The target was a GIY-YIG nuclease family protein from an unclassified Phenylobacterium: MEKTRRRDLVRDYKEIRSRPGVYSLTCEATGETWVGSSRAIGTQVNNIMFSLRHGSHRNRALQHAWTTHGEAGVVYAIVEALDDEEMTGIGRETWLKERLRHWMQILQAKPAIA

The starting antibody Fv, numbered sequentially along its heavy (H:) and light (L:) chains, was: VH: EVQLVESGGGLVQPGRSLRLSCTASGFALMIFAMSWVRQAPGKGLEWVAEIRTKVFNYHTEYAESVKGRFTISRDDSKSIVYLQMNSLRTEDTALYYCTRIVPWFGGGIPDIHTAFAVWGKGTTVTVSS VL: DIQMTQSPSSVSASVGDRVTITCRASQSIDNYLNWYQQKPGKAPKLLIYAASKLYSGVPSRFSGSGSGTDFTLTISSLQPEDFASYFCQQAYYTPLTFGGGTKVEME

All structures and binding effects described here were predictions rather than measurements.

In round 1, H:Gly26Ser/H:Val55Trp greatly underperformed the starting design in silico, which therefore remained the parent. H:Gly26 had grazed target Thr30 and Gly31, while H:Val55 had rested against target Ile78 and Glu80. The variant could not be placed reliably on the target, so crowding by the bulky tryptophan was only one possible explanation.

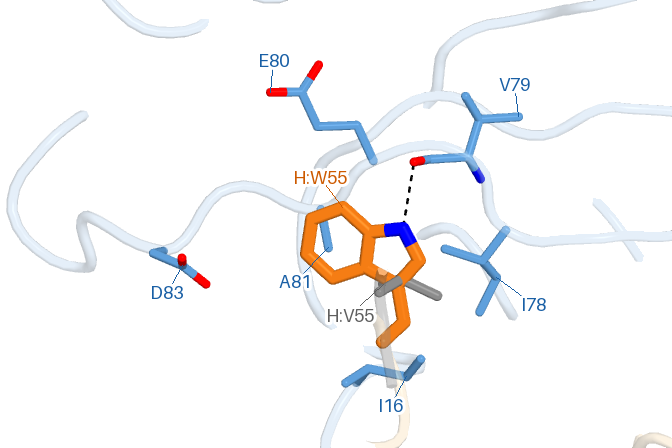
H:Val55Trp near target Ile78 and Glu80, with the old side chain in gray, the new in orange and target residues in blue. Each close-up shows one of several predicted models, with close polar atoms joined by dashes; a bond that most other predictions lack is treated as absent in the text.

The framework substitution L:Tyr49Val outperformed the parent in silico in round 2 and was carried forward. Tyrosine had lain against target Ala72, whereas the smaller valine made no lasting contact. The contacts did not explain the gain.

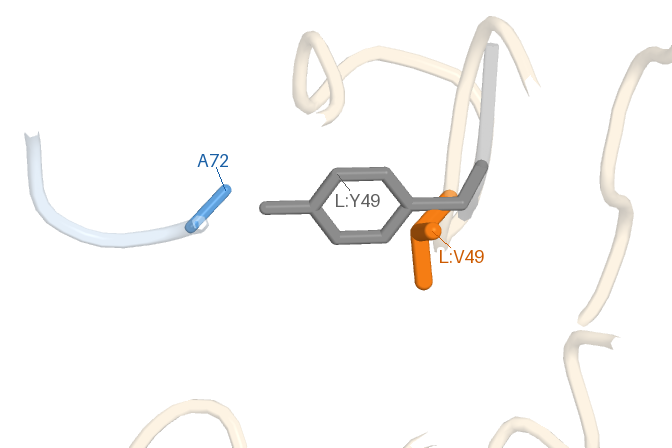
L:Tyr49Val beside target Ala72.

Round 3 introduced H:Ile31Phe/H:Arg52Trp, which roughly matched the parent in silico and was not kept. Phenylalanine preserved the contacts with target Val79 and Leu107 and added Trp103. Tryptophan still met target Leu9 but lacked arginine's salt bridge to Asp12. Extra nonpolar contact may have offset the lost charge pair, although the pose also shifted.

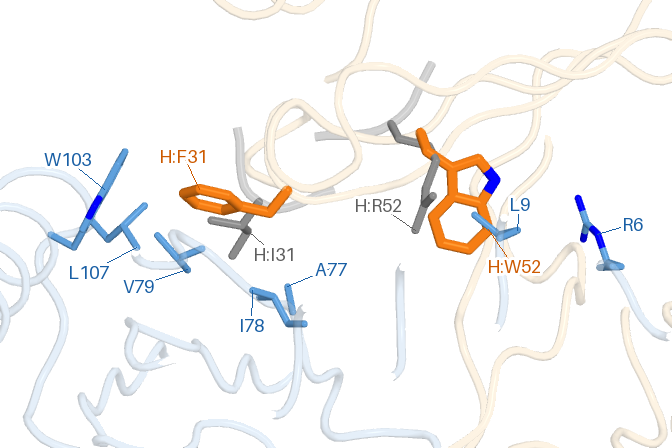
H:Ile31Phe/H:Arg52Trp with target Leu9, Val79, Trp103 and Leu107.

With H:Ala28Ile/H:Asp111Tyr in round 4, performance in silico was essentially unchanged, and the parent stayed. Isoleucine turned a glancing contact with target Leu107 into fuller packing, while tyrosine, like aspartate, only skimmed target Arg5 and Leu9. Both positions appeared peripheral.

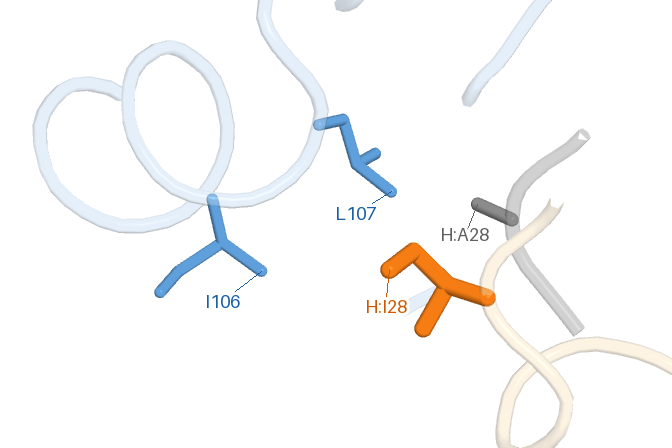
H:Ala28Ile beside target Ile106 and Leu107.

In round 5, H:Arg100Gly underperformed the parent by a wide margin in silico and was discarded. The arginine, at the base of CDR-H3, had formed a salt bridge with target Glu28. Glycine offered no replacement contact, and the pose moved. This single substitution suggested that the charge pair anchored the binder, though glycine may also have loosened the loop.

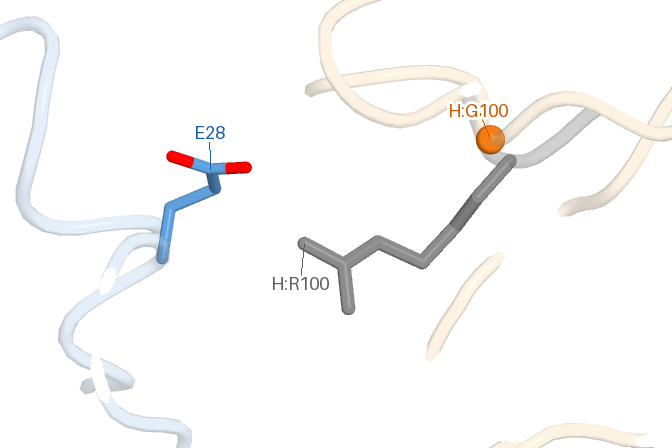
H:Arg100Gly with target Glu28.

L:Leu96Thr, in round 6, performed on a par with the parent in silico and was not retained. The CDR-L3 leucine had only brushed target Arg5, and threonine made no persistent contact, so there was probably little to lose.

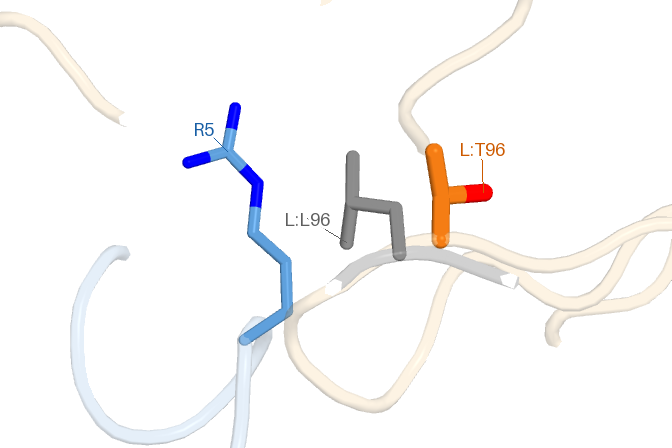
L:Leu96Thr near target Arg5.

The round 7 pair, H:Gly106Pro/L:Tyr55Gln, underperformed in silico and was dropped. L:Tyr55 had both packed against and hydrogen-bonded to target Glu28, which glutamine only grazed. Proline lost glycine's faint contacts with target Val45 and Met49. Either the reduced contact with Glu28 or a stiffened CDR-H3 could have been responsible.

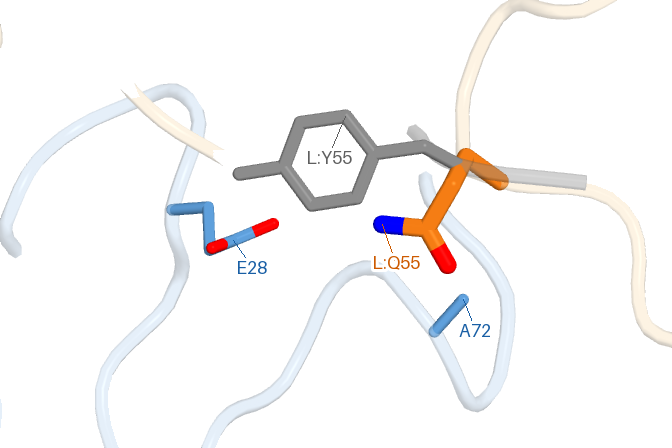
L:Tyr55Gln with target Glu28 and Ala72.

Round 8 tested H:Asp111Ile/L:Leu96Arg, which came out about level in silico and left the parent in place. Both original residues had lightly touched target Arg5, and neither replacement held a steady contact. Elsewhere, a salt bridge from H:Glu50 to target Arg5 disappeared while light-chain backbone hydrogen bonds to target Glu2 and Arg6 formed, perhaps in compensation.

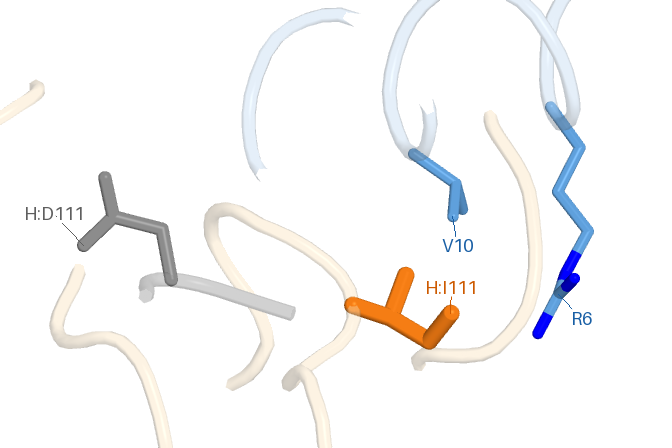
H:Asp111Ile near target Arg6 and Val10, with the old binder superimposed on the new pose.

In round 9, L:Tyr93Ser/L:Thr94Phe made no clear difference in silico and was set aside. Serine gave up tyrosine's packing against target Thr4, while phenylalanine settled against target Arg5, which threonine had scarcely reached. Moving the aromatic ring along CDR-L3 seemed to trade one contact for another.

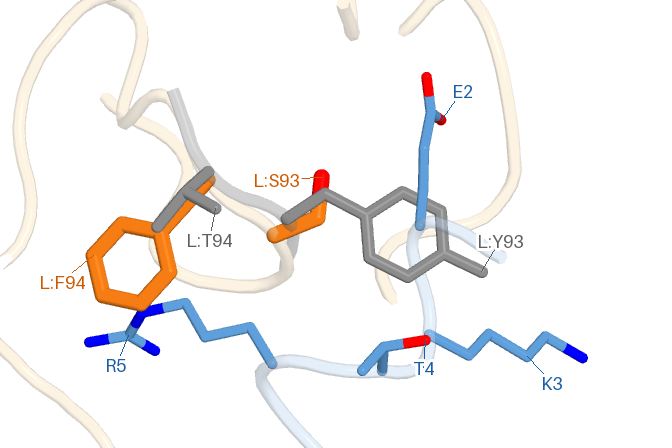
L:Tyr93Ser/L:Thr94Phe alongside target Glu2, Lys3, Thr4 and Arg5.

Round 10 introduced H:Pro110Asp/H:Ala115Tyr, which outperformed the parent in silico and replaced it. Proline had rested on target Tyr13; aspartate instead formed a salt bridge with target Lys14 and a backbone hydrogen bond to Arg6. Where alanine had made no stable contact, tyrosine hydrogen-bonded to target Glu28 and the backbone of Ala72. Both CDR-H3 substitutions supplied plausible partners for charged target residues, but their contributions could not be separated.

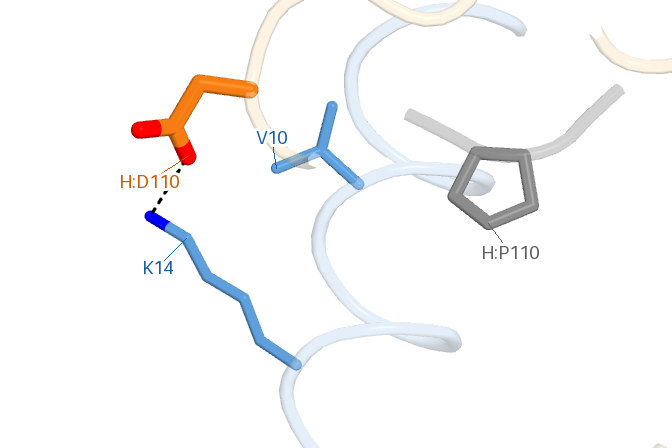
H:Pro110Asp near target Val10 and Lys14, with the old binder superimposed on the new pose.

H:Ala117Asn/L:Val49Tyr followed in round 11 and outperformed the parent in silico, becoming the new parent. The asparagine amide hydrogen-bonded to target Glu28, which alanine had hardly touched, and the restored tyrosine again packed against target Ala72. Because valine had been preferred in round 2, asparagine was the likelier source of the gain, although it was never tested alone and CDR-H3 had changed in between.

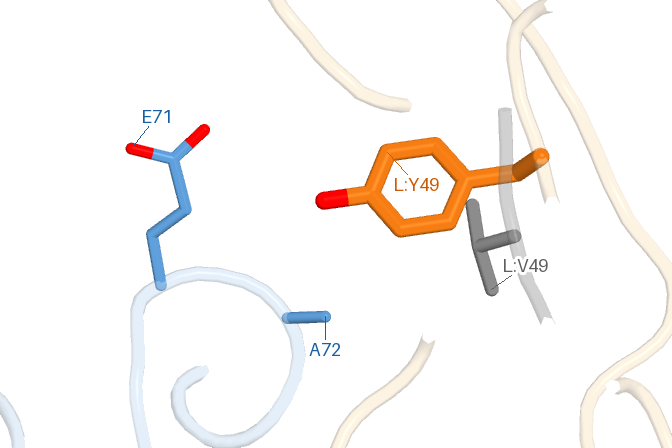
L:Val49Tyr beside target Glu71 and Ala72.

In round 12, H:Asp110Leu/H:Asn117Ile severely underperformed in silico and was rejected. Leucine lay against target Tyr13 and isoleucine against target Glu28, but the salt bridge to Lys14 and the hydrogen bond to Glu28 were gone. Nonpolar side chains of similar size apparently could not replace this pair of polar partners.

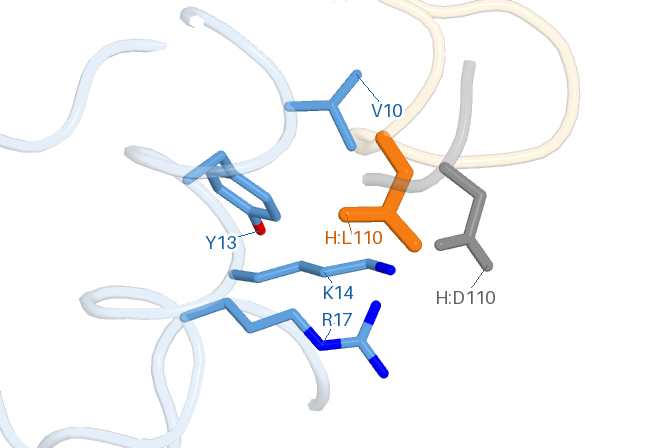
H:Asp110Leu among target Val10, Tyr13, Lys14 and Arg17.

The round 13 variant, H:Arg100Gly/L:Tyr49Trp, greatly underperformed the parent in silico and went no further. Tryptophan preserved the packing against target Ala72, while glycine again removed the salt bridge to target Glu28. Given round 5, the missing arginine was the probable cause, and a regained hydrogen bond from L:Tyr55 to Glu28 did not rescue the design.

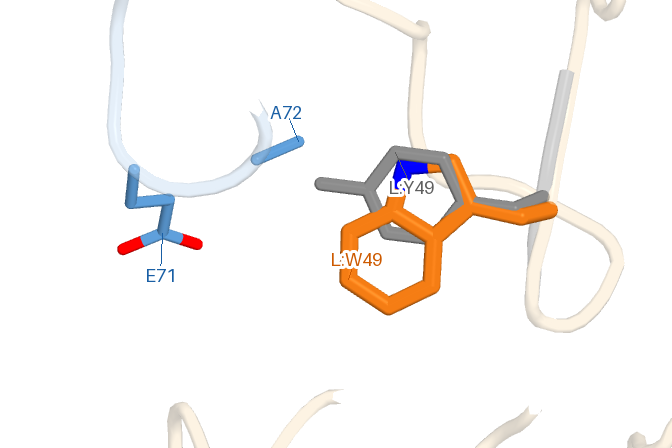
L:Tyr49Trp beside target Glu71 and Ala72.

Round 14 tested H:Phe56Asp, which underperformed in silico and was not kept. The CDR-H2 ring had covered target Asp12, Tyr13 and Ile16. Aspartate lost that packing and placed a negative charge near Asp12, probably adding repulsion.

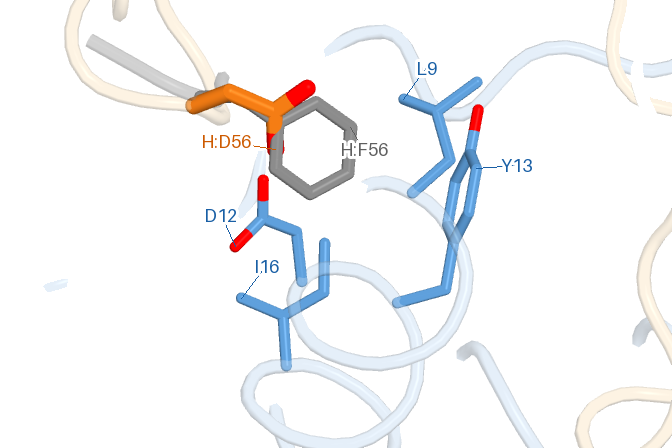
H:Phe56Asp with target Leu9, Asp12, Tyr13 and Ile16.

With H:Phe56Arg/L:Tyr55Ser in round 15, the design underperformed in silico, and the parent stood. Arginine still lay against target Tyr13 and Ile16, but lost the packing against Asp12 and formed no salt bridge with it. Serine retained only a trace of tyrosine's contact with target Ala72. The loss of either aromatic ring may have mattered.

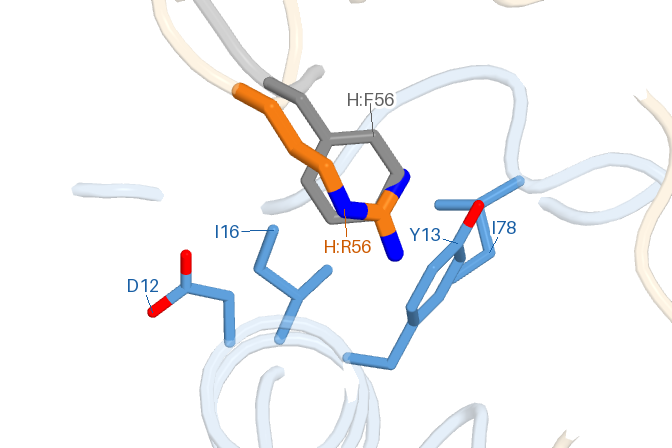
H:Phe56Arg with target Asp12, Tyr13, Ile16 and Ile78.

In round 16, H:Ile31Ser/H:Thr114Glu roughly equalled the parent in silico and was not adopted. Serine loosened the contacts with target Ala77 and Val79, but neighbouring H:Phe32 and H:Met30 took them up, which may have cushioned the change. Glutamate exchanged threonine's hydrogen bond and packing with target Arg5 for contact with Leu9.

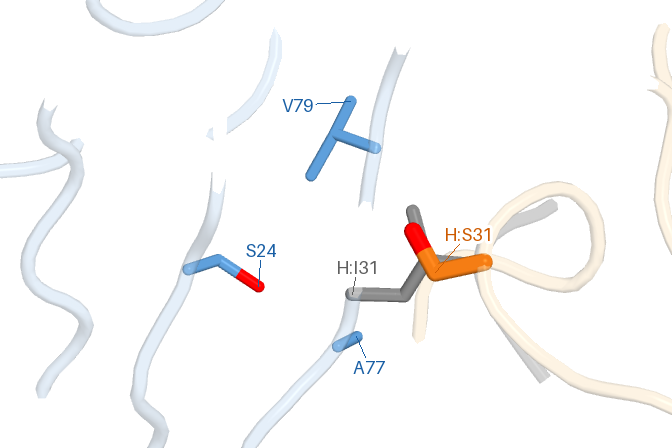
H:Ile31Ser near target Ser24, Ala77 and Val79.

The best design was the round 11 variant, which far outperformed the start in silico and had a confidently predicted interface. With L:Tyr49 restored, its net substitutions were H:Pro110Asp/H:Ala115Tyr/H:Ala117Asn, and its sequence was: VH: EVQLVESGGGLVQPGRSLRLSCTASGFALMIFAMSWVRQAPGKGLEWVAEIRTKVFNYHTEYAESVKGRFTISRDDSKSIVYLQMNSLRTEDTALYYCTRIVPWFGGGIDDIHTYFNVWGKGTTVTVSS VL: DIQMTQSPSSVSASVGDRVTITCRASQSIDNYLNWYQQKPGKAPKLLIYAASKLYSGVPSRFSGSGSGTDFTLTISSLQPEDFASYFCQQAYYTPLTFGGGTKVEME

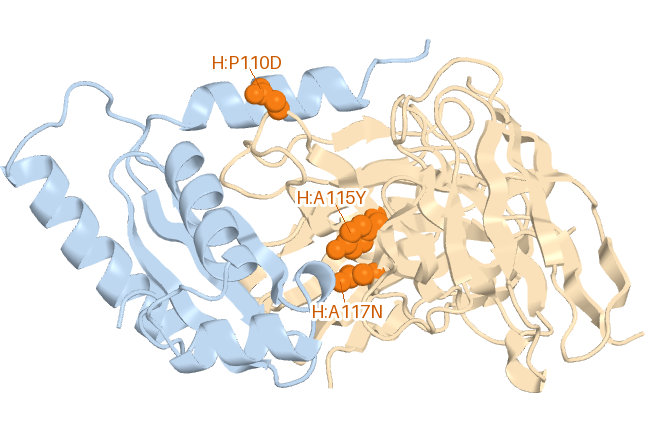
The final complex, with the target in pale blue, the binder in pale orange and side chains differing from the start as orange spheres.

Overall, the predictions favored a CDR-H3 that gave the target's charges polar partners. The clearest case was H:Arg100 opposite target Glu28. Paired substitutions also supported a hydrogen-bond donor, H:Asn117, at the same glutamate, and an acidic H:Asp110 opposite target Lys14. H:Tyr115 accompanied that aspartate, but its hydrogen bonds were not evident in the final interface, leaving its role uncertain.

Around these polar contacts, the predictions favored an aromatic H:Phe56 against the target helix bearing Tyr13 and Ile16 and, less certainly, L:Tyr55 near target Glu28 and Ala72. Nonpolar H:Phe32, H:Val55 and H:Val102 covered the target strand from Val75 to Glu80, though none was varied alone. H:Ala28, H:Ile31, H:Asp111 and the tested CDR-L3 positions tolerated change without clear benefit. The changes to avoid were removing H:Arg100, making the partners of target Lys14 and Glu28 hydrophobic together, and replacing the ring beside target Asp12 with an acid.